# An antibody Fv against the Metabacillus DUF2187 domain-containing protein

Target, the DUF2187 domain-containing protein from Metabacillus: MHKEQPHSVTTVDYKRIDDNKCFVEVKGYDAILGSEFKGVIKFLNGEPFGDIIHPLNSSLSPDCRVFVTTYLITKYNEGEYN

Starting Fv: VH: QVQLVQSGAEVKKPGSSVKVSCKASGGSSNDYTVSWVRQAPGQGLEWMGWIFPVIGSTNYAQKFQGRVIITADESSNTAYMELNSLKSEDTAVYYCAKDGYNYDDYDEGDSFGLLGIWGQGTMVTVSS VL: DIVLTQTPLSLPVSLGDQASISCRSSQSVVTDYGISLLHWYLQKPGQSPKLLIYKVSNRASGVPDRFSGSGSGTDFTLKISRVEAEDLGVYFCSQVNRRLPITFGAGTKLELK

In silico complex, binder last:
Amino acid sequence: MHKEQPHSVTTVDYKRIDDNKCFVEVKGYDAILGSEFKGVIKFLNGEPFGDIIHPLNSSLSPDCRVFVTTYLITKYNEGEYN
Amino acid sequence: QVQLVQSGAEVKKPGSSVKVSCKASGGSSNDYTVSWVRQAPGQGLEWMGWIFPVIGSTNYAQKFQGRVIITADESSNTAYMELNSLKSEDTAVYYCAKDGYNYDDYDEGDSFGLLGIWGQGTMVTVSS
Amino acid sequence: DIVLTQTPLSLPVSLGDQASISCRSSQSVVTDYGISLLHWYLQKPGQSPKLLIYKVSNRASGVPDRFSGSGSGTDFTLKISRVEAEDLGVYFCSQVNRRLPITFGAGTKLELK
Repeated sequence: MHKEQPHSVTTVDYKRIDDNKCFVEVKGYDAILGSEFKGVIKFLNGEPFGDIIHPLNSSLSPDCRVFVTTYLITKYNEGEYN
Repeated sequence: QVQLVQSGAEVKKPGSSVKVSCKASGGSSNDYTVSWVRQAPGQGLEWMGWIFPVIGSTNYAQKFQGRVIITADESSNTAYMELNSLKSEDTAVYYCAKDGYNYDDYDEGDSFGLLGIWGQGTMVTVSS
Repeated sequence: DIVLTQTPLSLPVSLGDQASISCRSSQSVVTDYGISLLHWYLQKPGQSPKLLIYKVSNRASGVPDRFSGSGSGTDFTLKISRVEAEDLGVYFCSQVNRRLPITFGAGTKLELK
């Protein structure tokens, strides 16, 4: 049985700079575009920034961008990037 | 103002390696990508790869995969490009470039890898 | 890889002429959000390339308003309304896209007749 791959994202690495700033590398799969992606996210004062989640410049499909953004915020709030 | 200063010209034999340095001065942030782009004499520009220095994340063009190693030293604000197994067709000027934007919020100019600041170039000549 | 095809490869002009340079991509460089990640660089003789236009139509800092960019999808144009001597050199279009590698057009040499 063949099945389509869902959206996915995993943390490859992270680096905490100080209490307010850390960087996260992710990789994943955009199921709507049918392609893999990777990118670096800057967390500044608890808010994530990066090309792959940018509201205007992202290369991800809209659903995947939301998926990745949600993943990042969840991981951050769970203390996974300390 | 941020400037990128590269190491000096090199003459190399086929089969050897070269390591070119690119030092950022006039700034302290490593929040950006540093790309390496080469230009053979009389030819166009060819992107080789980039590094995000703060976390060490790299991406290489498939043509250079396995021959190029891009590294960075945060403490000295210096990026390096090492190209192995040199051939005569690797004779080129090698440029480093970094994006010219410092993103602390989203705006129209946000883009990693937009090459806003370029080094002066390093001529690498590969000859027997 | 996304191939960028520039035309013409050589563009002889007289000072004061209007110049127009075309860049055509092998695939769309537009994102799902309507943004095209297509940029222009100028390399003057003996110098490093310098960013001129980003995201199709935005002039980089210090770039005079005689330079303008336009286009969408796969077809992009750089125009110079009145060529000055300082504009001579090689113009490259470039794309920065979710697909690696970053690629450049072959360049258009703007030169005096």

Every structure and binding effect described here is a computational prediction, not a measurement.

## CDR-H2 and the target's strands

The first variant carries H:S57→R (H: and L: mark the antibody's heavy and light chains, each numbered sequentially; target residues have no prefix). The serine rests against E25 and hydrogen-bonds to it. The predicted call is greatly reduced binding, so the starting design remains the baseline. No reliable pose emerges. Arginine could pair with glutamate, but it may be too long for this spot.

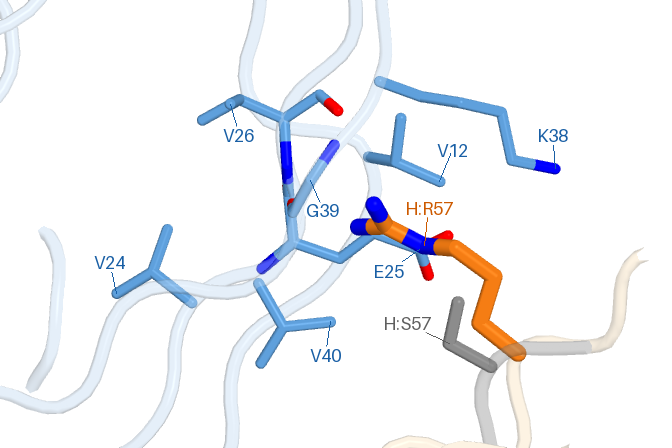
H:S57→R overlaid on the earlier pose near E25, K38 and V40, with the old side chain gray, the new one orange and target residues blue. The close-ups each come from a single predicted structure, whose polar contacts are dashed; some don't hold up in repeat predictions, and the text doesn't count them.

Next come H:I55→R and H:F112→Y. The isoleucine nestles among D13, Y14, F23, V24 and V40, while the phenylalanine, in CDR-H3, touches G50 and D51. The pair severely compromises predicted affinity and is dropped. The complex cannot be modelled with confidence. Burying a charge in a largely nonpolar patch is a plausible cause, though the tyrosine may contribute.

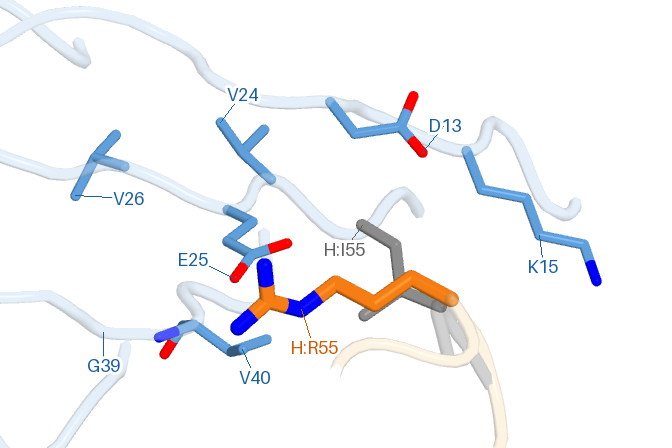
H:I55→R overlaid on the earlier pose near D13, V24 and V40.

H:F52→M and H:V54→L change two residues that lean on F23. The phenylalanine also touches V40, and the valine's backbone hydrogen-bonds to K15. On this prediction, binding would be much weaker, and the baseline stands. With no dependable pose, we can only suspect that shape matters here, since both replacements remain hydrophobic.

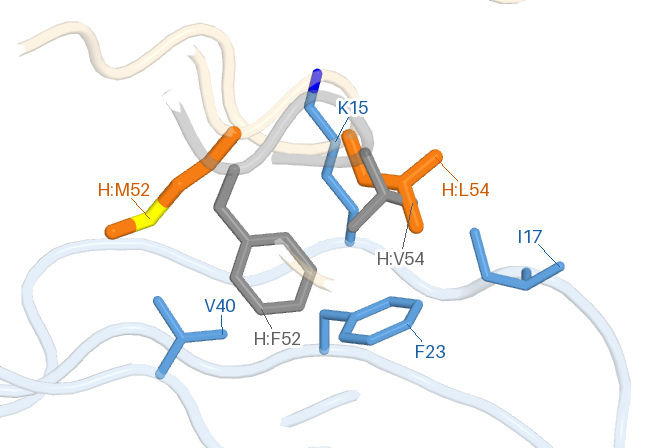
H:F52→M and H:V54→L beside K15, I17, F23 and V40.

Another variant pairs H:F52→M, at the F23 and V40 contact, with H:D110→N in CDR-H3, where the aspartate's backbone hydrogen-bonds to N57. Predicted affinity stands far below the baseline's, and neither is kept. The pose is again uncertain. Suspicion falls on losing the flat ring of H:F52, common to this variant and the previous one, but that replacement is not isolated.

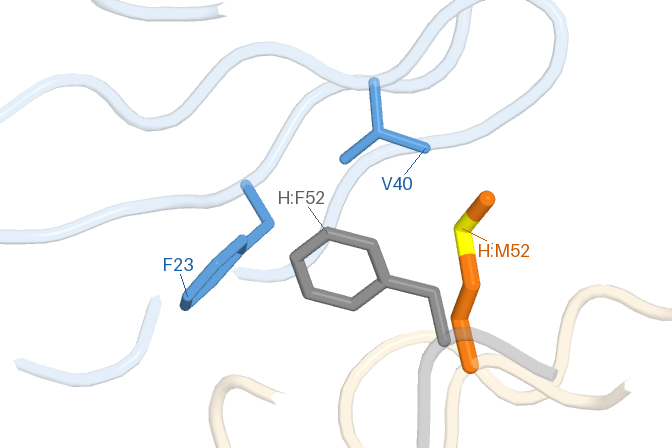
H:F52→M beside F23 and V40.

## CDR-H1 and the CDR3 loops

H:D31→T replaces a CDR-H1 aspartate that touches F23 and forms a salt bridge with K42. The variant is predicted to perform worse than the baseline and is set aside. Threonine touches both residues but has no charge to offer the lysine, which probably explains the cost. The H:E74 salt bridge to K15 and the H:Y106 hydrogen bond to P48 also disappear.

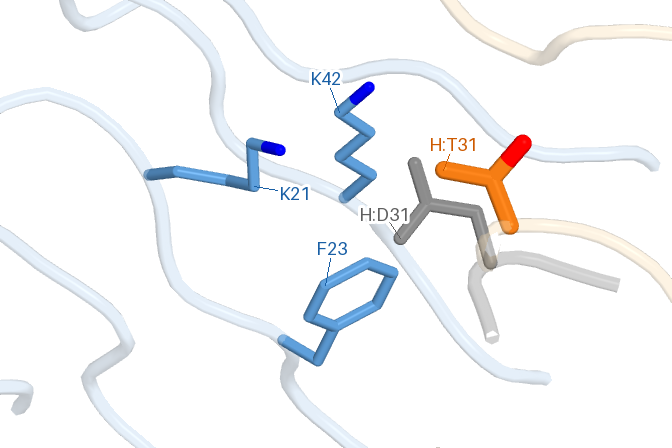
H:D31→T beside K21, F23 and K42.

H:Y106→W alters a CDR-H3 tyrosine that lies against F49, H54 and P55 and hydrogen-bonds to the backbone of P48 and G50. With tryptophan present, the binder's hold is expected to loosen, so tyrosine stays. The new ring keeps only F49, and H:D104 loses its salt bridge to K42. The larger ring, lacking a hydroxyl, seems unable to reproduce tyrosine's fit.

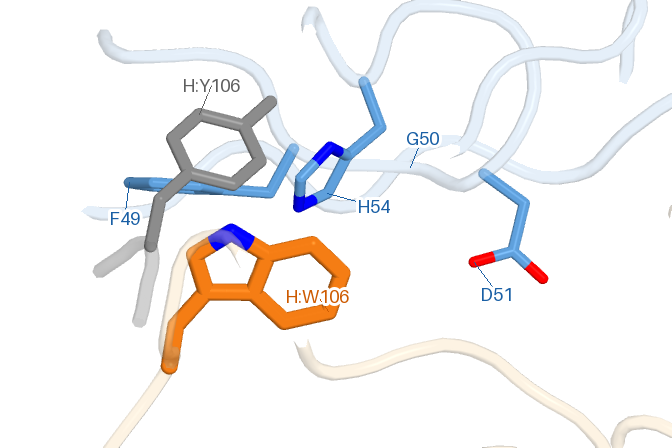
H:Y106→W near F49, G50 and H54, with the old binder overlaid on the new pose.

In CDR-L3, L:R98→F replaces an arginine that rests on L33. The computed call is enhanced binding, and this variant becomes the baseline. Phenylalanine settles against D51, I52 and S59, while H:Y101 gains hydrogen bonds to the backbone of G50 and D51. A neutral ring appears to suit this surface and may help seat CDR-H3.

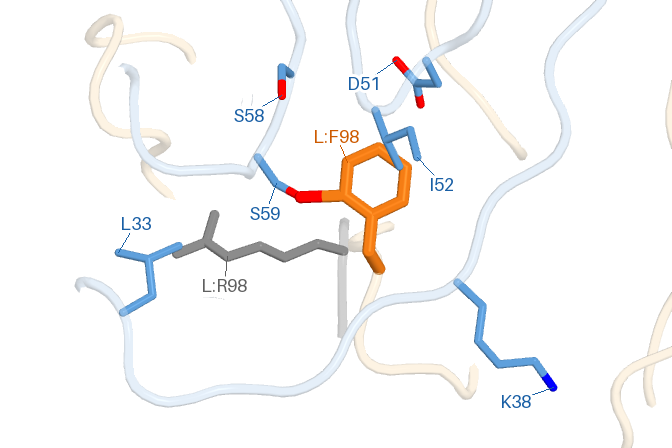
L:R98→F among L33, D51, I52 and S59.

H:Y106→D is made on this new baseline, where the tyrosine touches F49, H54 and P55 and bonds to the G50 backbone. The replacement compromises predicted affinity and is discarded. Aspartate finds no lasting contact, probably because it is too short and polar to cover the same surface.

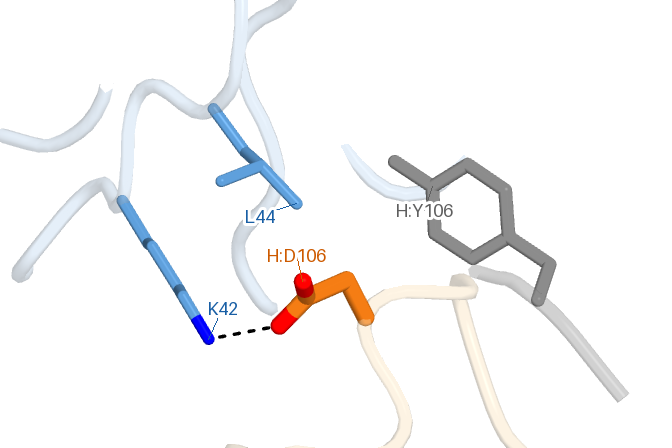
H:Y106→D with K42 and L44, the old binder overlaid on the new pose.

H:Y106→R puts a long, positive side chain in place of that same ring beside F49, H54 and P55. On this prediction, binding would be weaker, leaving the baseline unchanged. Arginine touches F49 and forms a salt bridge with E47, which apparently does not repay the loss of tyrosine's other contacts.

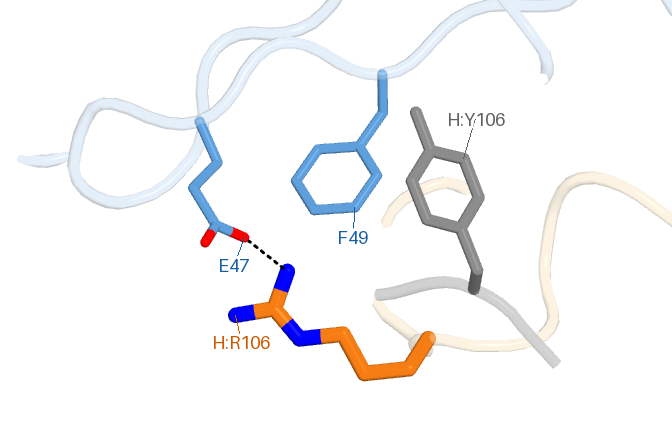
H:Y106→R near E47 and F49, with the old binder overlaid on the new pose.

H:D110→N now comes with L:R99→L. The aspartate's backbone bonds to N57, and the arginine only grazes S35 and E36. Computed affinity stands above the baseline's, and both replacements are carried forward. Asparagine merely brushes D51 and H54, whereas leucine lies against F37 and S59. Elsewhere, H:D31 gains a salt bridge to K21, and CDR-L1 adds contacts with P55 and L56. Leucine's nonpolar packing is an attractive explanation, but the credit belongs to the pair.

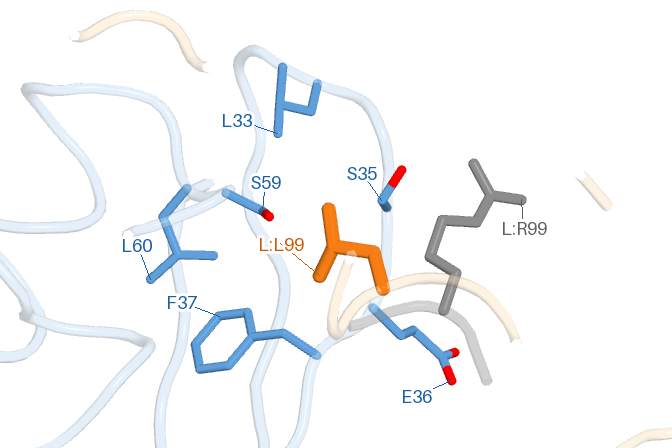
L:R99→L near S35, E36, F37 and S59.

L:F98→R restores the original arginine where phenylalanine now touches D51 and S59. The variant is predicted to perform far worse than the baseline, so phenylalanine stays. Arginine returns to L33 and hydrogen-bonds with S59, but L:N97 and L:L99 lose their own contacts with S59. Its new bonds seem to come at its neighbours' expense.

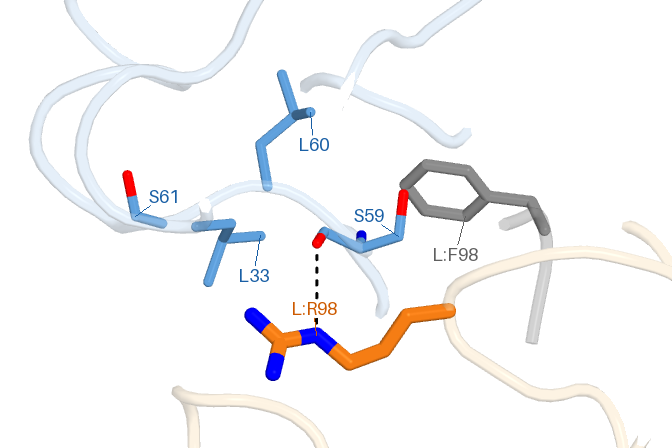
L:F98→R near L33, S59 and L60, with the old binder overlaid on the new pose.

## The surface around F23 and E25

H:S57→Q lengthens the residue that hydrogen-bonds to E25 without adding charge. With glutamine present, the modelled hold loosens sharply, and serine is retained. Glutamine touches E25 and V40 but lacks the hydrogen bond. Taken with the arginine variant, this suggests a need for a short polar side chain.

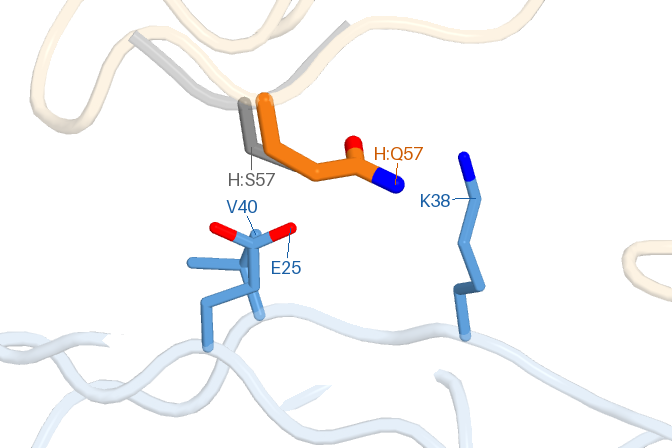
H:S57→Q beside E25, K38 and V40.

H:D31→Y and H:V54→F introduce two rings. The aspartate pairs with K21 and K42, while the valine touches F23 and bonds through its backbone to K15. The prediction is greatly reduced binding, and neither is adopted. Both rings reach I17 and F23, and the K15 bond survives, but the salt bridges vanish and H:I55 loses V40. Lost charge pairing, crowding or both could outweigh the added packing.

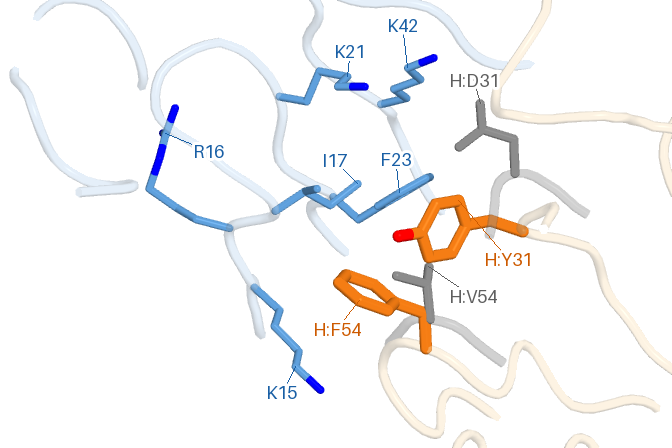
H:D31→Y and H:V54→F among K15, I17, K21, F23 and K42.

H:D31→E adds one methylene to the acid that pairs with K21 and K42. The replacement boosts predicted affinity and joins the baseline. Glutamate keeps those salt bridges and also lies against F23, while H:E108 gains contact with K42. The extra reach probably lets it serve the lysines and the ring together.

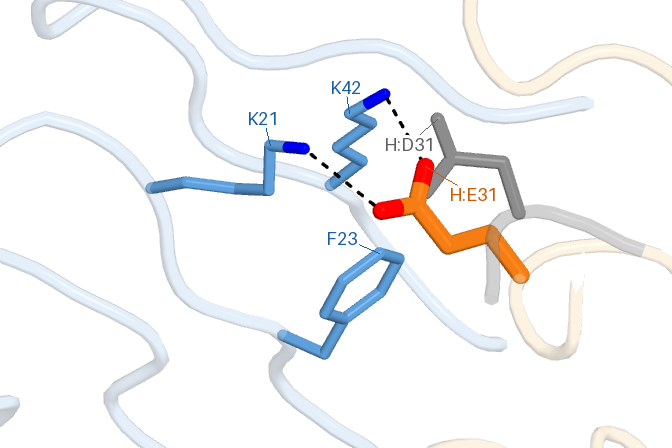
H:D31→E beside K21, F23 and K42.

H:I55→G removes the side chain touching Y14, K15, F23, V24 and V40. On this prediction, binding would be far weaker, so isoleucine remains. No trustworthy pose is found. Glycine presumably leaves the patch unfilled and makes the loop more flexible, and here no second replacement clouds the result.

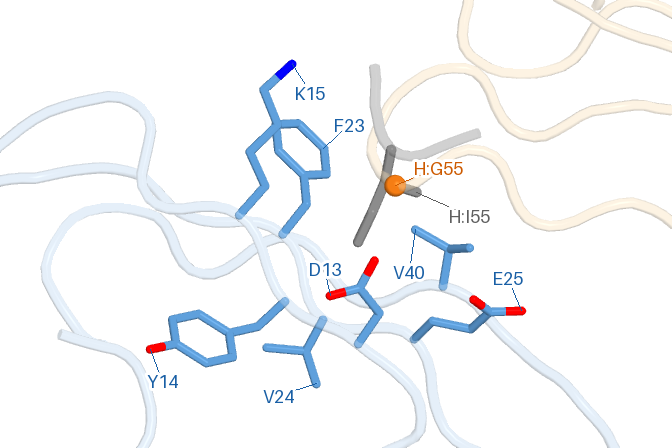
H:I55→G overlaid on the earlier pose near Y14, F23, V24 and V40.

## CDR-L3 beside S59

L:F98→R is tried on the baseline containing H:E31, where the phenylalanine touches D51 and bonds through its backbone to S59. Predicted affinity stands below the baseline's, and the replacement is not kept. Arginine contacts L33 and the S59 backbone, while L:N97 again loses its hydrogen bond to S59. The repeat supports the idea that a ring beside D51 fits this loop better.

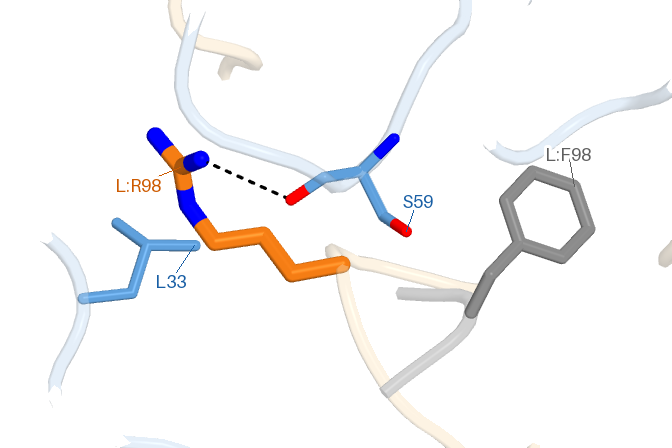
L:F98→R near L33 and S59, with the old binder overlaid on the new pose.

## The whole interface

The best design carries H:D31→E, H:D110→N, L:R98→F and L:R99→L, and is predicted to bind far better than the start, with a confidently modelled interface.

Final Fv: VH: QVQLVQSGAEVKKPGSSVKVSCKASGGSSNEYTVSWVRQAPGQGLEWMGWIFPVIGSTNYAQKFQGRVIITADESSNTAYMELNSLKSEDTAVYYCAKDGYNYDDYDEGNSFGLLGIWGQGTMVTVSS VL: DIVLTQTPLSLPVSLGDQASISCRSSQSVVTDYGISLLHWYLQKPGQSPKLLIYKVSNRASGVPDRFSGSGSGTDFTLKISRVEAEDLGVYFCSQVNFLLPITFGAGTKLELK

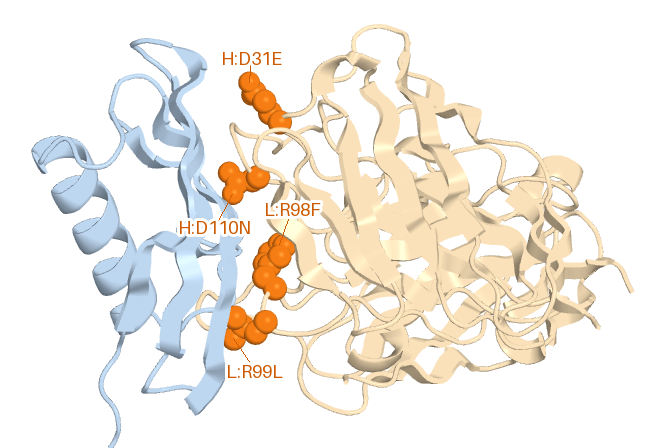
The final complex, with the target pale blue, the binder pale orange and side chains that differ from the start as orange spheres.

On the target's strands, the predictions favor a closely fitted hydrophobic group over F23 and V40: isoleucine at H:55, with H:F52 and H:V54 supported less directly by paired replacements. Beside it, they favor a small hydrogen-bonding residue at H:57 for E25, and an acid at H:31, preferably glutamate, for K21 and K42.

Around F37, D51 and S59, they favor phenylalanine over arginine at L:98, and leucine at L:99 together with asparagine at H:110. L:Y33 covers the stretch from P55 to R65, though no variant tests it. Tyrosine is preferred over the alternatives tried at H:106, although it is not among the final model's contacts.

The predictions argue against removing or charging the H:55 side chain, lengthening H:57, neutralizing H:31 or restoring arginine at L:98. They also caution against trading an established fit for a new salt bridge or extra aromatic contact.